User: Which surface does this minibinder cover on its target, a GST N-terminal domain-containing protein?

Target: MVKPVIYTTPTCQFCKMAKAFFQEKGVAYEEKDVVSDLQARQEMVDKSGQLGVPVITIGDNVIVGFDRHALEHLLEEK

Starting binder: SMEEFLREAIKKAKEGDEKAIKKAIERVAKMIKDYLENPGSMDVSTFNTLIIAYLYFSDRYAEVRAANQ

Computed backbone of the complex, before any changes:
Amino acid sequence: MVKPVIYTTPTCQFCKMAKAFFQEKGVAYEEKDVVSDLQARQEMVDKSGQLGVPVITIGDNVIVGFDRHALEHLLEEK
Amino acid sequence: SMEEFLREAIKKAKEGDEKAIKKAIERVAKMIKDYLENPGSMDVSTFNTLIIAYLYFSDRYAEVRAANQ
């Protein structure tokens, strides 16, 4: 399965919810902190066209914000 | 709106428009200052977006200015 990437900030509540969702599903994910990581900031904007967090990628799919139903659907497609 | 402003500013930043990037930094910095003086004026998620915006545009501004060295 393609590993999800979550673009986050340290204080982002919806980012915490997204991480909890993947932990609940037993899915390993990569976290990128857009406050401390310049490359991650650029990646997030290039992929999502906007500056808000969380941004979640699974393969070529980009989900802006925490959308539980969209994420569940994408995890089923693998 | 702020979303429209940021979307256009991102476009200009990718194009390397130095003046537009500097203006975006200044405007974002003012919005951050306004929040710090009146925390109830916007929600925390909007404030966090402005912090990310400040960092993104500052990074890009430095890149564009260095390209003219």
């Amino acid at each position: 399965m393609v590993k999800p990437v979550i673009y986050t900030t340290p204080t982002c509540q919806f980012c915490k919810m997204a991480k909890a969702f993947f932990q609940e599903k037993g899915v390993a994910y990569e976290e990128k902190d857009v406050v401390s990581d310049l490359q991650a900031r650029q990646e997030m904007v290039d992929k999502s066209g906007q500056l808000g967090v969380p941004v979640i990628t699974i393969g070529d799919n980009v989900i802006v914000g925490f959308d539980r139903h969209a994420l569940e659907h994408l995890l089923e497609e693998k | 709106s702020m979303e429209e402003f940021l979307r256009e500013a991102i476009k200009k930043a990718k194009e390397g428009d130095e003046k537009a990037i500097k203006k975006a930094i200044e405007r974002v910095a003012k919005m951050i200052k306004d929040y710090l003086e009146n925390p109830g004026s916007m929600d925390v998620s909007t404030f966090n977006t402005l912090i990310i915006a400040y960092l993104y545009f500052s990074d890009r501004y430095a890149e564009v200015r260095a390209a003219n060295q």

Advisor: It covers the target helix bearing Leu38, Arg41, Gln42, Val45 and Asp46, and nearby loops bearing Thr9, Val34, Val35, Leu51 and Val53, using its own first and third helices. All structures and binding changes here are computed, and none is confirmed by measurement.

User: In the binder's third helix, Leu55 rests on target Val35 and Arg41, and Tyr56 on Val45 and Leu51. How does L55A/Y56R bind compared with the parent sequence, the best so far?

Advisor: Far more weakly, by prediction, with no reliable pose. Shrinking one side chain and charging the other probably undermines nonpolar packing.

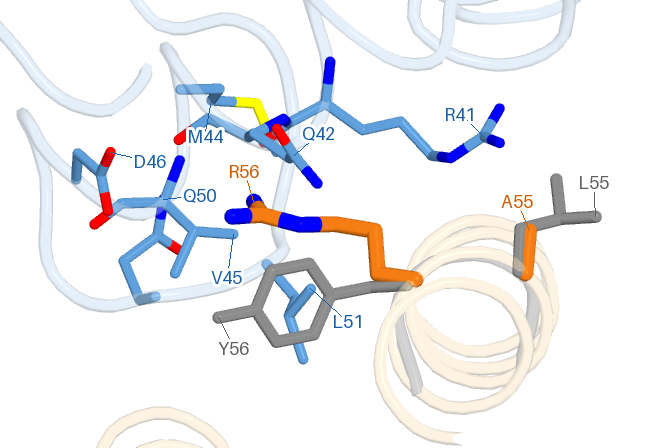
L55A/Y56R overlaid on the parent's pose near target Arg41, Val45 and Leu51, with old side chains gray, new ones orange and target residues blue. The close-ups each come from a single predicted structure, whose polar contacts are dashed; the text goes by what most predictions agree on, which may be fewer bonds.

User: Binder Thr49 touches target Leu51. Is T49F/L55W, which also replaces the leucine on Val35, tighter or looser?

Advisor: Much looser in the model, which cannot place it confidently. Either large ring may crowd the interface.

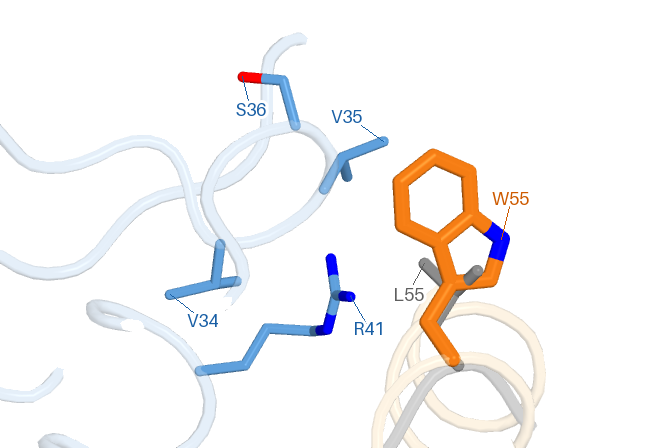
L55W beside target Val34, Val35 and Arg41.

User: Binder Leu6 lies against target Leu51, Asn48 grazes Thr11, and Leu55 meets Val35 and Arg41. Would L6Y/N48G/L55N outcompete the parent?

Advisor: No, it is predicted to lose. Tyr6 keeps target Leu51, Gly48 has no stable contact, and Asn55 touches Arg41 and hydrogen-bonds to Val35's backbone. Binder Ile52 and Tyr56 gain Arg41, but Lys14 loses its salt bridge to Asp46. The new contacts apparently cannot repay the losses.

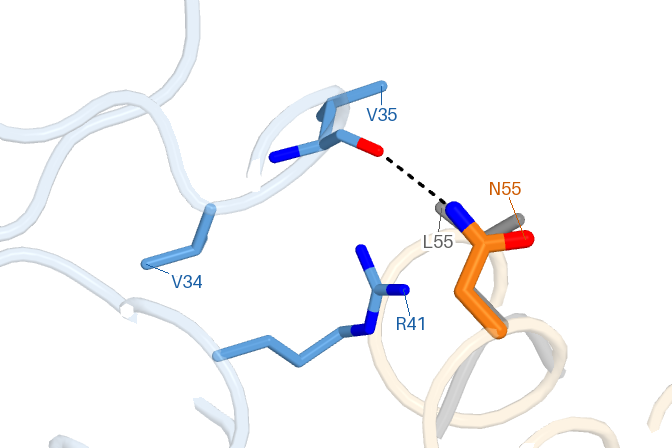
L55N beside target Val35 and Arg41.

User: How does L6R/K14A, at the first helix's contacts with target Leu51 and Asp46, affect the favourability of binding?

Advisor: Predicted favourability drops sharply, and no dependable pose emerges. Charge against the leucine, the missing salt bridge, or both could be responsible.

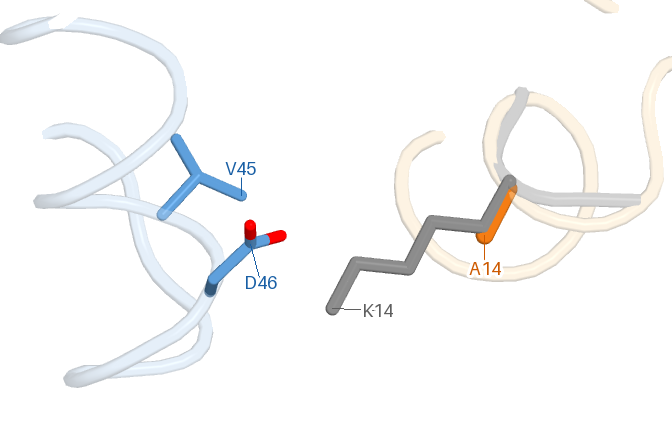
K14A beside target Val45 and Asp46.

User: Binder Asn48 only brushes target Thr11. How does N48Q bind?

Advisor: More tightly, by prediction. Gln48 hydrogen-bonds to Thr11, probably because an extra methylene brings its amide within reach. This becomes the parent sequence.

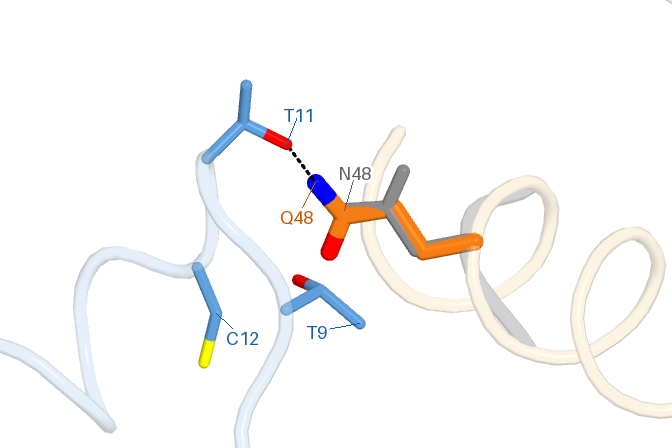
N48Q beside target Thr9, Thr11 and Cys12.

User: Binder Arg7 has no regular partner, while Thr49 and Phe57 meet target Leu51. Is R7L/T49V/F57L tighter or looser?

Advisor: Far looser, as computed. Leu7 skims target Gly49, Val49 only brushes Leu51 and Gly52, and Leu57 loses contact. Binder Ile52 gains Leu51, but the Asp46 salt bridge goes. Thinner packing around Leu51 may contribute.

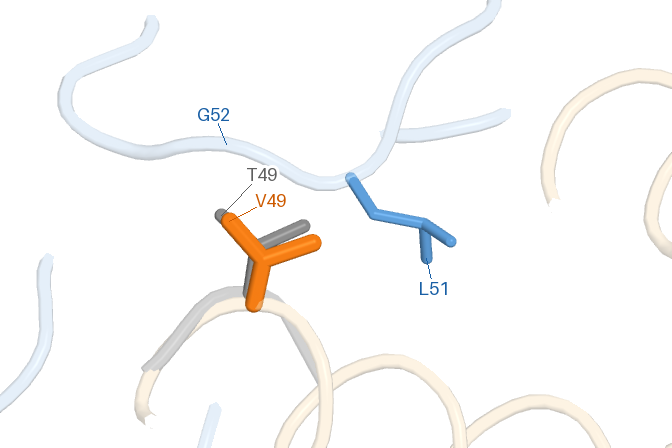
T49V beside target Leu51 and Gly52.

User: Binder Leu6 and Phe57 flank target Leu51, while Asp59 touches Leu38 and pairs with Arg41. Would L6M/F57H/D59I outcompete the parent?

Advisor: No, it is expected to lose badly, with no credible pose. It removes a salt bridge and puts a more polar ring by Leu51, and either could hurt.

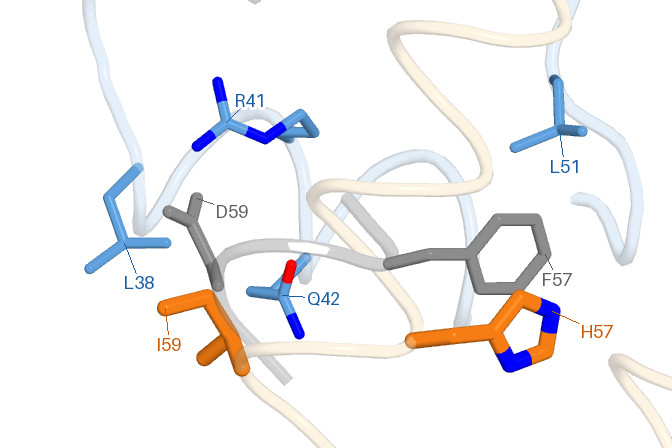
D59I and F57H with target Leu38, Arg41 and Leu51.

User: Binder Ile52 sits on target Thr9, Val34 and Val53. What does I52T do to favourability?

Advisor: It falls steeply in the prediction. Thr52 merely grazes target Thr9, Val34, Arg41, Met44 and Leu51, and binder Leu6 loses Leu51. The smaller, polar threonine likely underfills this mostly hydrophobic spot.

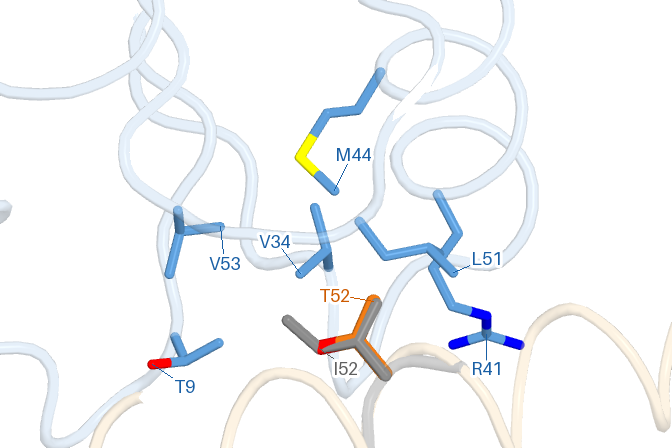
I52T among target Thr9, Val34, Met44 and Val53.

User: Binder Ala53 skims target Leu51, Leu55 covers Val35 and Arg41, and Tyr56 now spans Gln42, Val45 and Leu51. How does A53V/L55S/Y56F bind?

Advisor: Much more weakly, the model suggests, without a trustworthy pose. Added bulk, lost nonpolar surface and a missing hydroxyl are inseparable suspects.

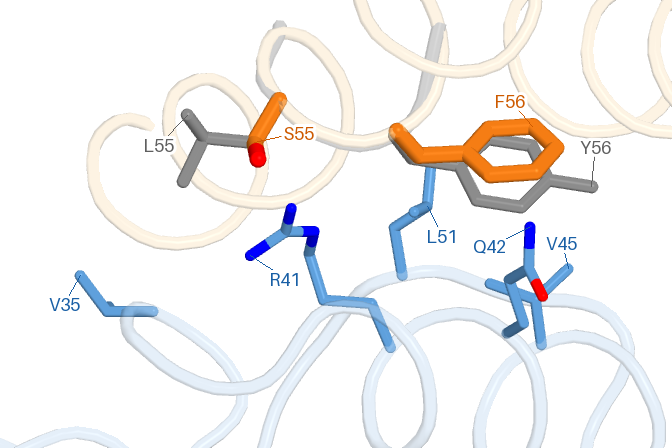
Y56F and L55S overlaid on the parent's pose near target Val35, Arg41 and Val45.

User: Is A53K alone, at that light contact with target Leu51, tighter or looser?

Advisor: Far looser by prediction, and its placement is uncertain. A long, charged side chain probably fits poorly there.

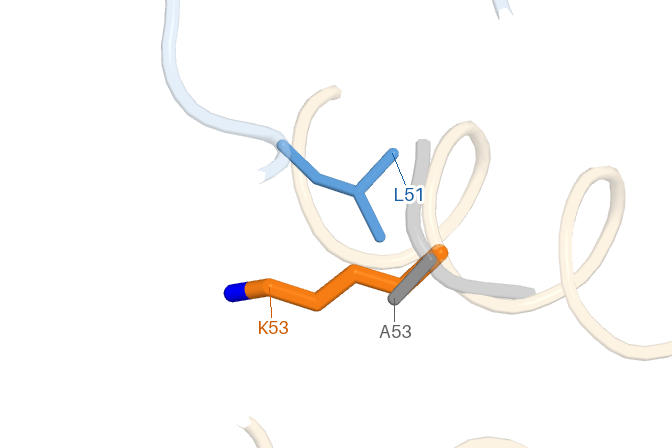
A53K beside target Leu51.

User: Would Y56L, replacing the ring on target Gln42, Val45 and Leu51, outcompete the parent?

Advisor: No, it is predicted to fall far behind, with no convincing pose. Leucine is hydrophobic too, so tyrosine's breadth, and perhaps its hydroxyl, seems to matter.

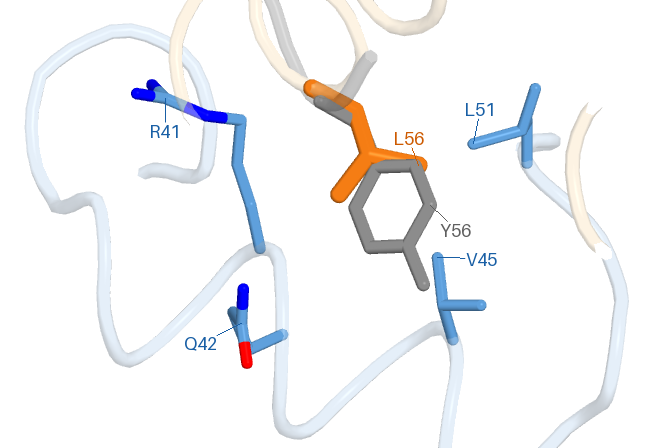
Y56L beside target Gln42, Val45 and Leu51.

User: Binder Gln48 bonds to target Thr11, and Ile52 meets Thr9, Val34 and Val53. How does Q48D/I52M affect favourability?

Advisor: Computed favourability plunges, and the pose is unresolved. Aspartate is shorter and charged, while methionine lacks isoleucine's branched shape; either might spoil the fit.

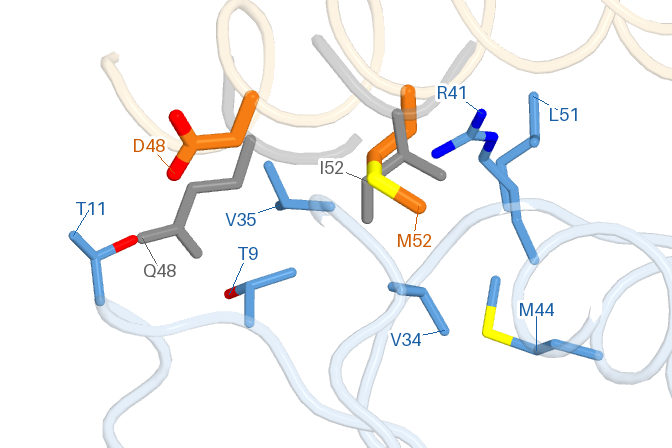
I52M and Q48D near target Thr9, Thr11 and Val34.

User: Binder Lys11 and Ala20, in the first and second helices, make no lasting target contact. How does K11R/A20G bind?

Advisor: More tightly, by prediction, so it becomes the parent. Neither new residue engages the target, so contacts do not explain the gain.

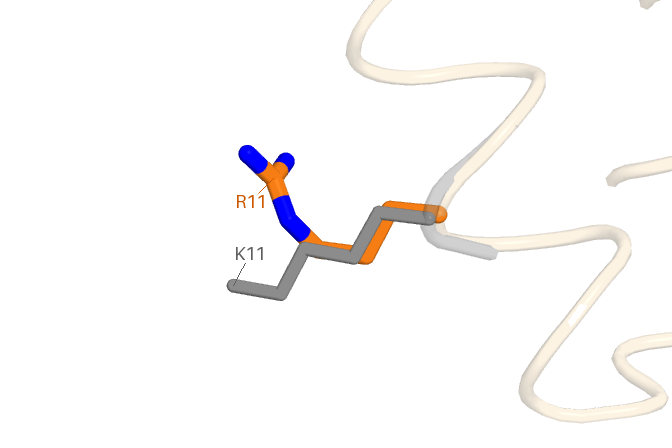
K11R, with no target residue close enough to draw.

User: Binder Lys30 and Lys33, in the second helix, have no target partners, and Glu63 now just grazes target Gln42. Is K30R/K33E/E63I tighter or looser?

Advisor: Tighter in the model, and it is carried forward. None of the three holds a target contact, but binder Arg60 gains a hydrogen bond to Gln42. That may help, though no single substitution can be credited.

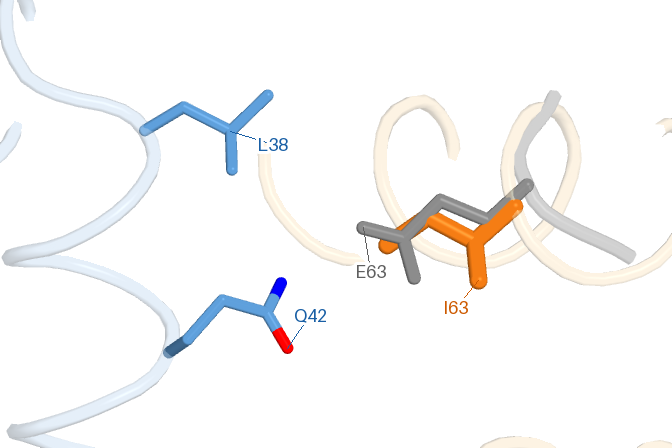
E63I near target Leu38 and Gln42.

User: Binder Lys19, in the second helix, and Asp43, in a loop, lack steady target contacts. Would K19E/D43P outcompete the parent?

Advisor: Plausibly not; they are predicted to be evenly matched. Both positions stay out of contact, and the parent stands.

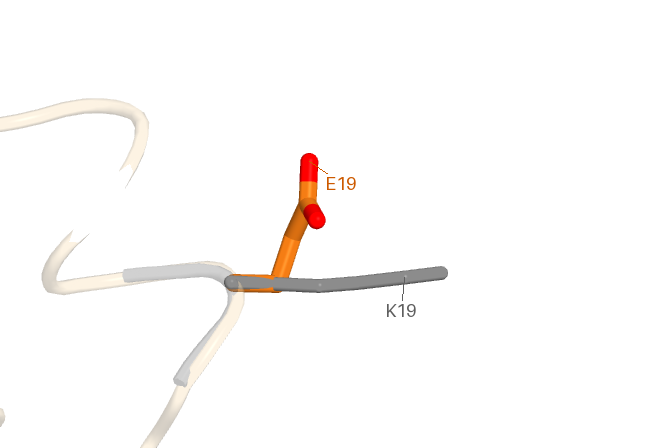
K19E, with no target residue within drawing range.

User: Binder Ala53 still lightly touches target Leu51. What does A53M do to favourability?

Advisor: It drops greatly, as modelled. Met53 and binder Ile52 now press on target Leu51, but Leu6 and Phe57 lose it, and Ile10 loses Gln50. Extra bulk seems to displace neighbours, consistent with the valine and lysine candidates.

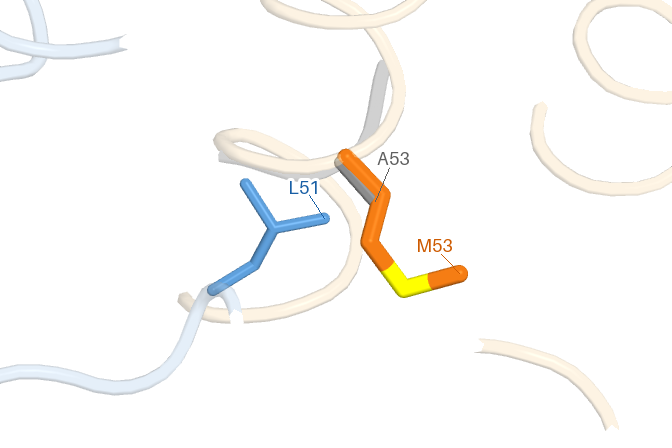
A53M beside target Leu51.

User: Binder Asp34, in the second helix, has no stable target contact. How does D34N bind?

Advisor: About as the parent does, by prediction, so it is not kept. Asn34 also makes no contact, and the charge appears unimportant.

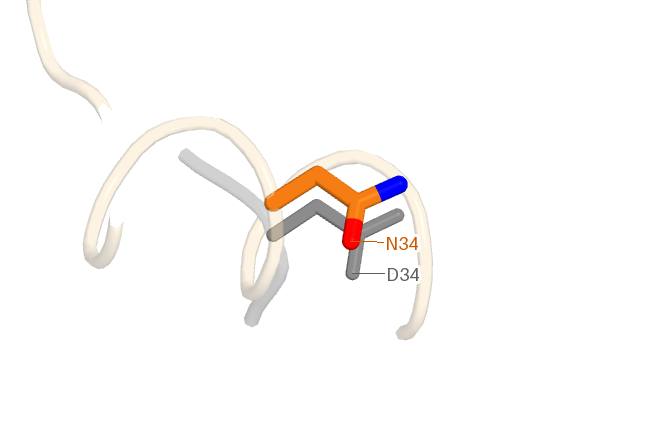
D34N, with no target residue near enough to show.

User: Binder Arg27 and Leu36, in that same helix, hold no target contacts. Is R27I/L36K tighter or looser?

Advisor: Neither; predicted affinity roughly matches the parent, which stays. Both remain off the interface, and binder Leu6 loses target Leu51 without evident cost.

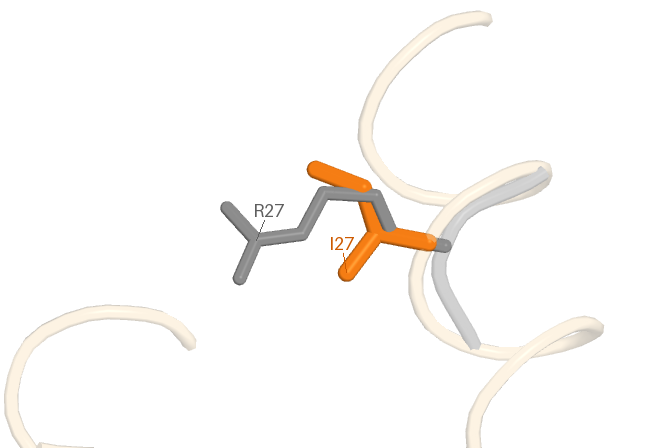
R27I, with no target residue nearby to draw.

User: Which design is best overall?

Advisor: The one carrying K11R/A20G/K30R/K33E/N48Q/E63I, predicted to bind far better than the start, with a confident interface. Here its Gln48 hydrogen-bonds to target Thr9 rather than Thr11, and rests against Thr9, Cys12 and Val53.

Its sequence: SMEEFLREAIRKAKEGDEKGIKKAIERVARMIEDYLENPGSMDVSTFQTLIIAYLYFSDRYAIVRAANQ

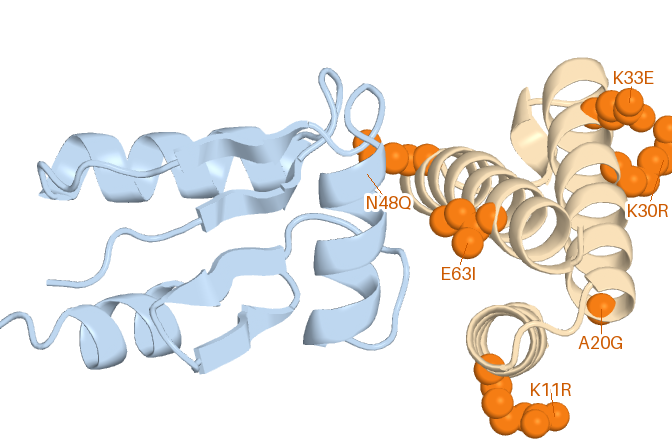
The final complex, target pale blue and binder pale orange, with side chains that differ from the start as orange spheres.

User: What does this target want from a binder?

Advisor: The predictions favor close, largely nonpolar packing around target Leu51 and Val45, supplied by binder Leu6, Ile10, Thr49, Tyr56 and Phe57, with Leu55 on Val35. Single substitutions give the clearest preferences: isoleucine at binder position 52, a small residue at 53, tyrosine's broad ring at 56, and glutamine's reach at 48.

Around that core, the favored design pairs binder Lys14 with target Asp46, Asp59 with Arg41, and Arg60 with Gln42, though none is tested alone. The predictions argue against bulk at 53, smaller side chains at 52 or 56 and, less certainly, replacing Leu55 or putting charge against target Leu51.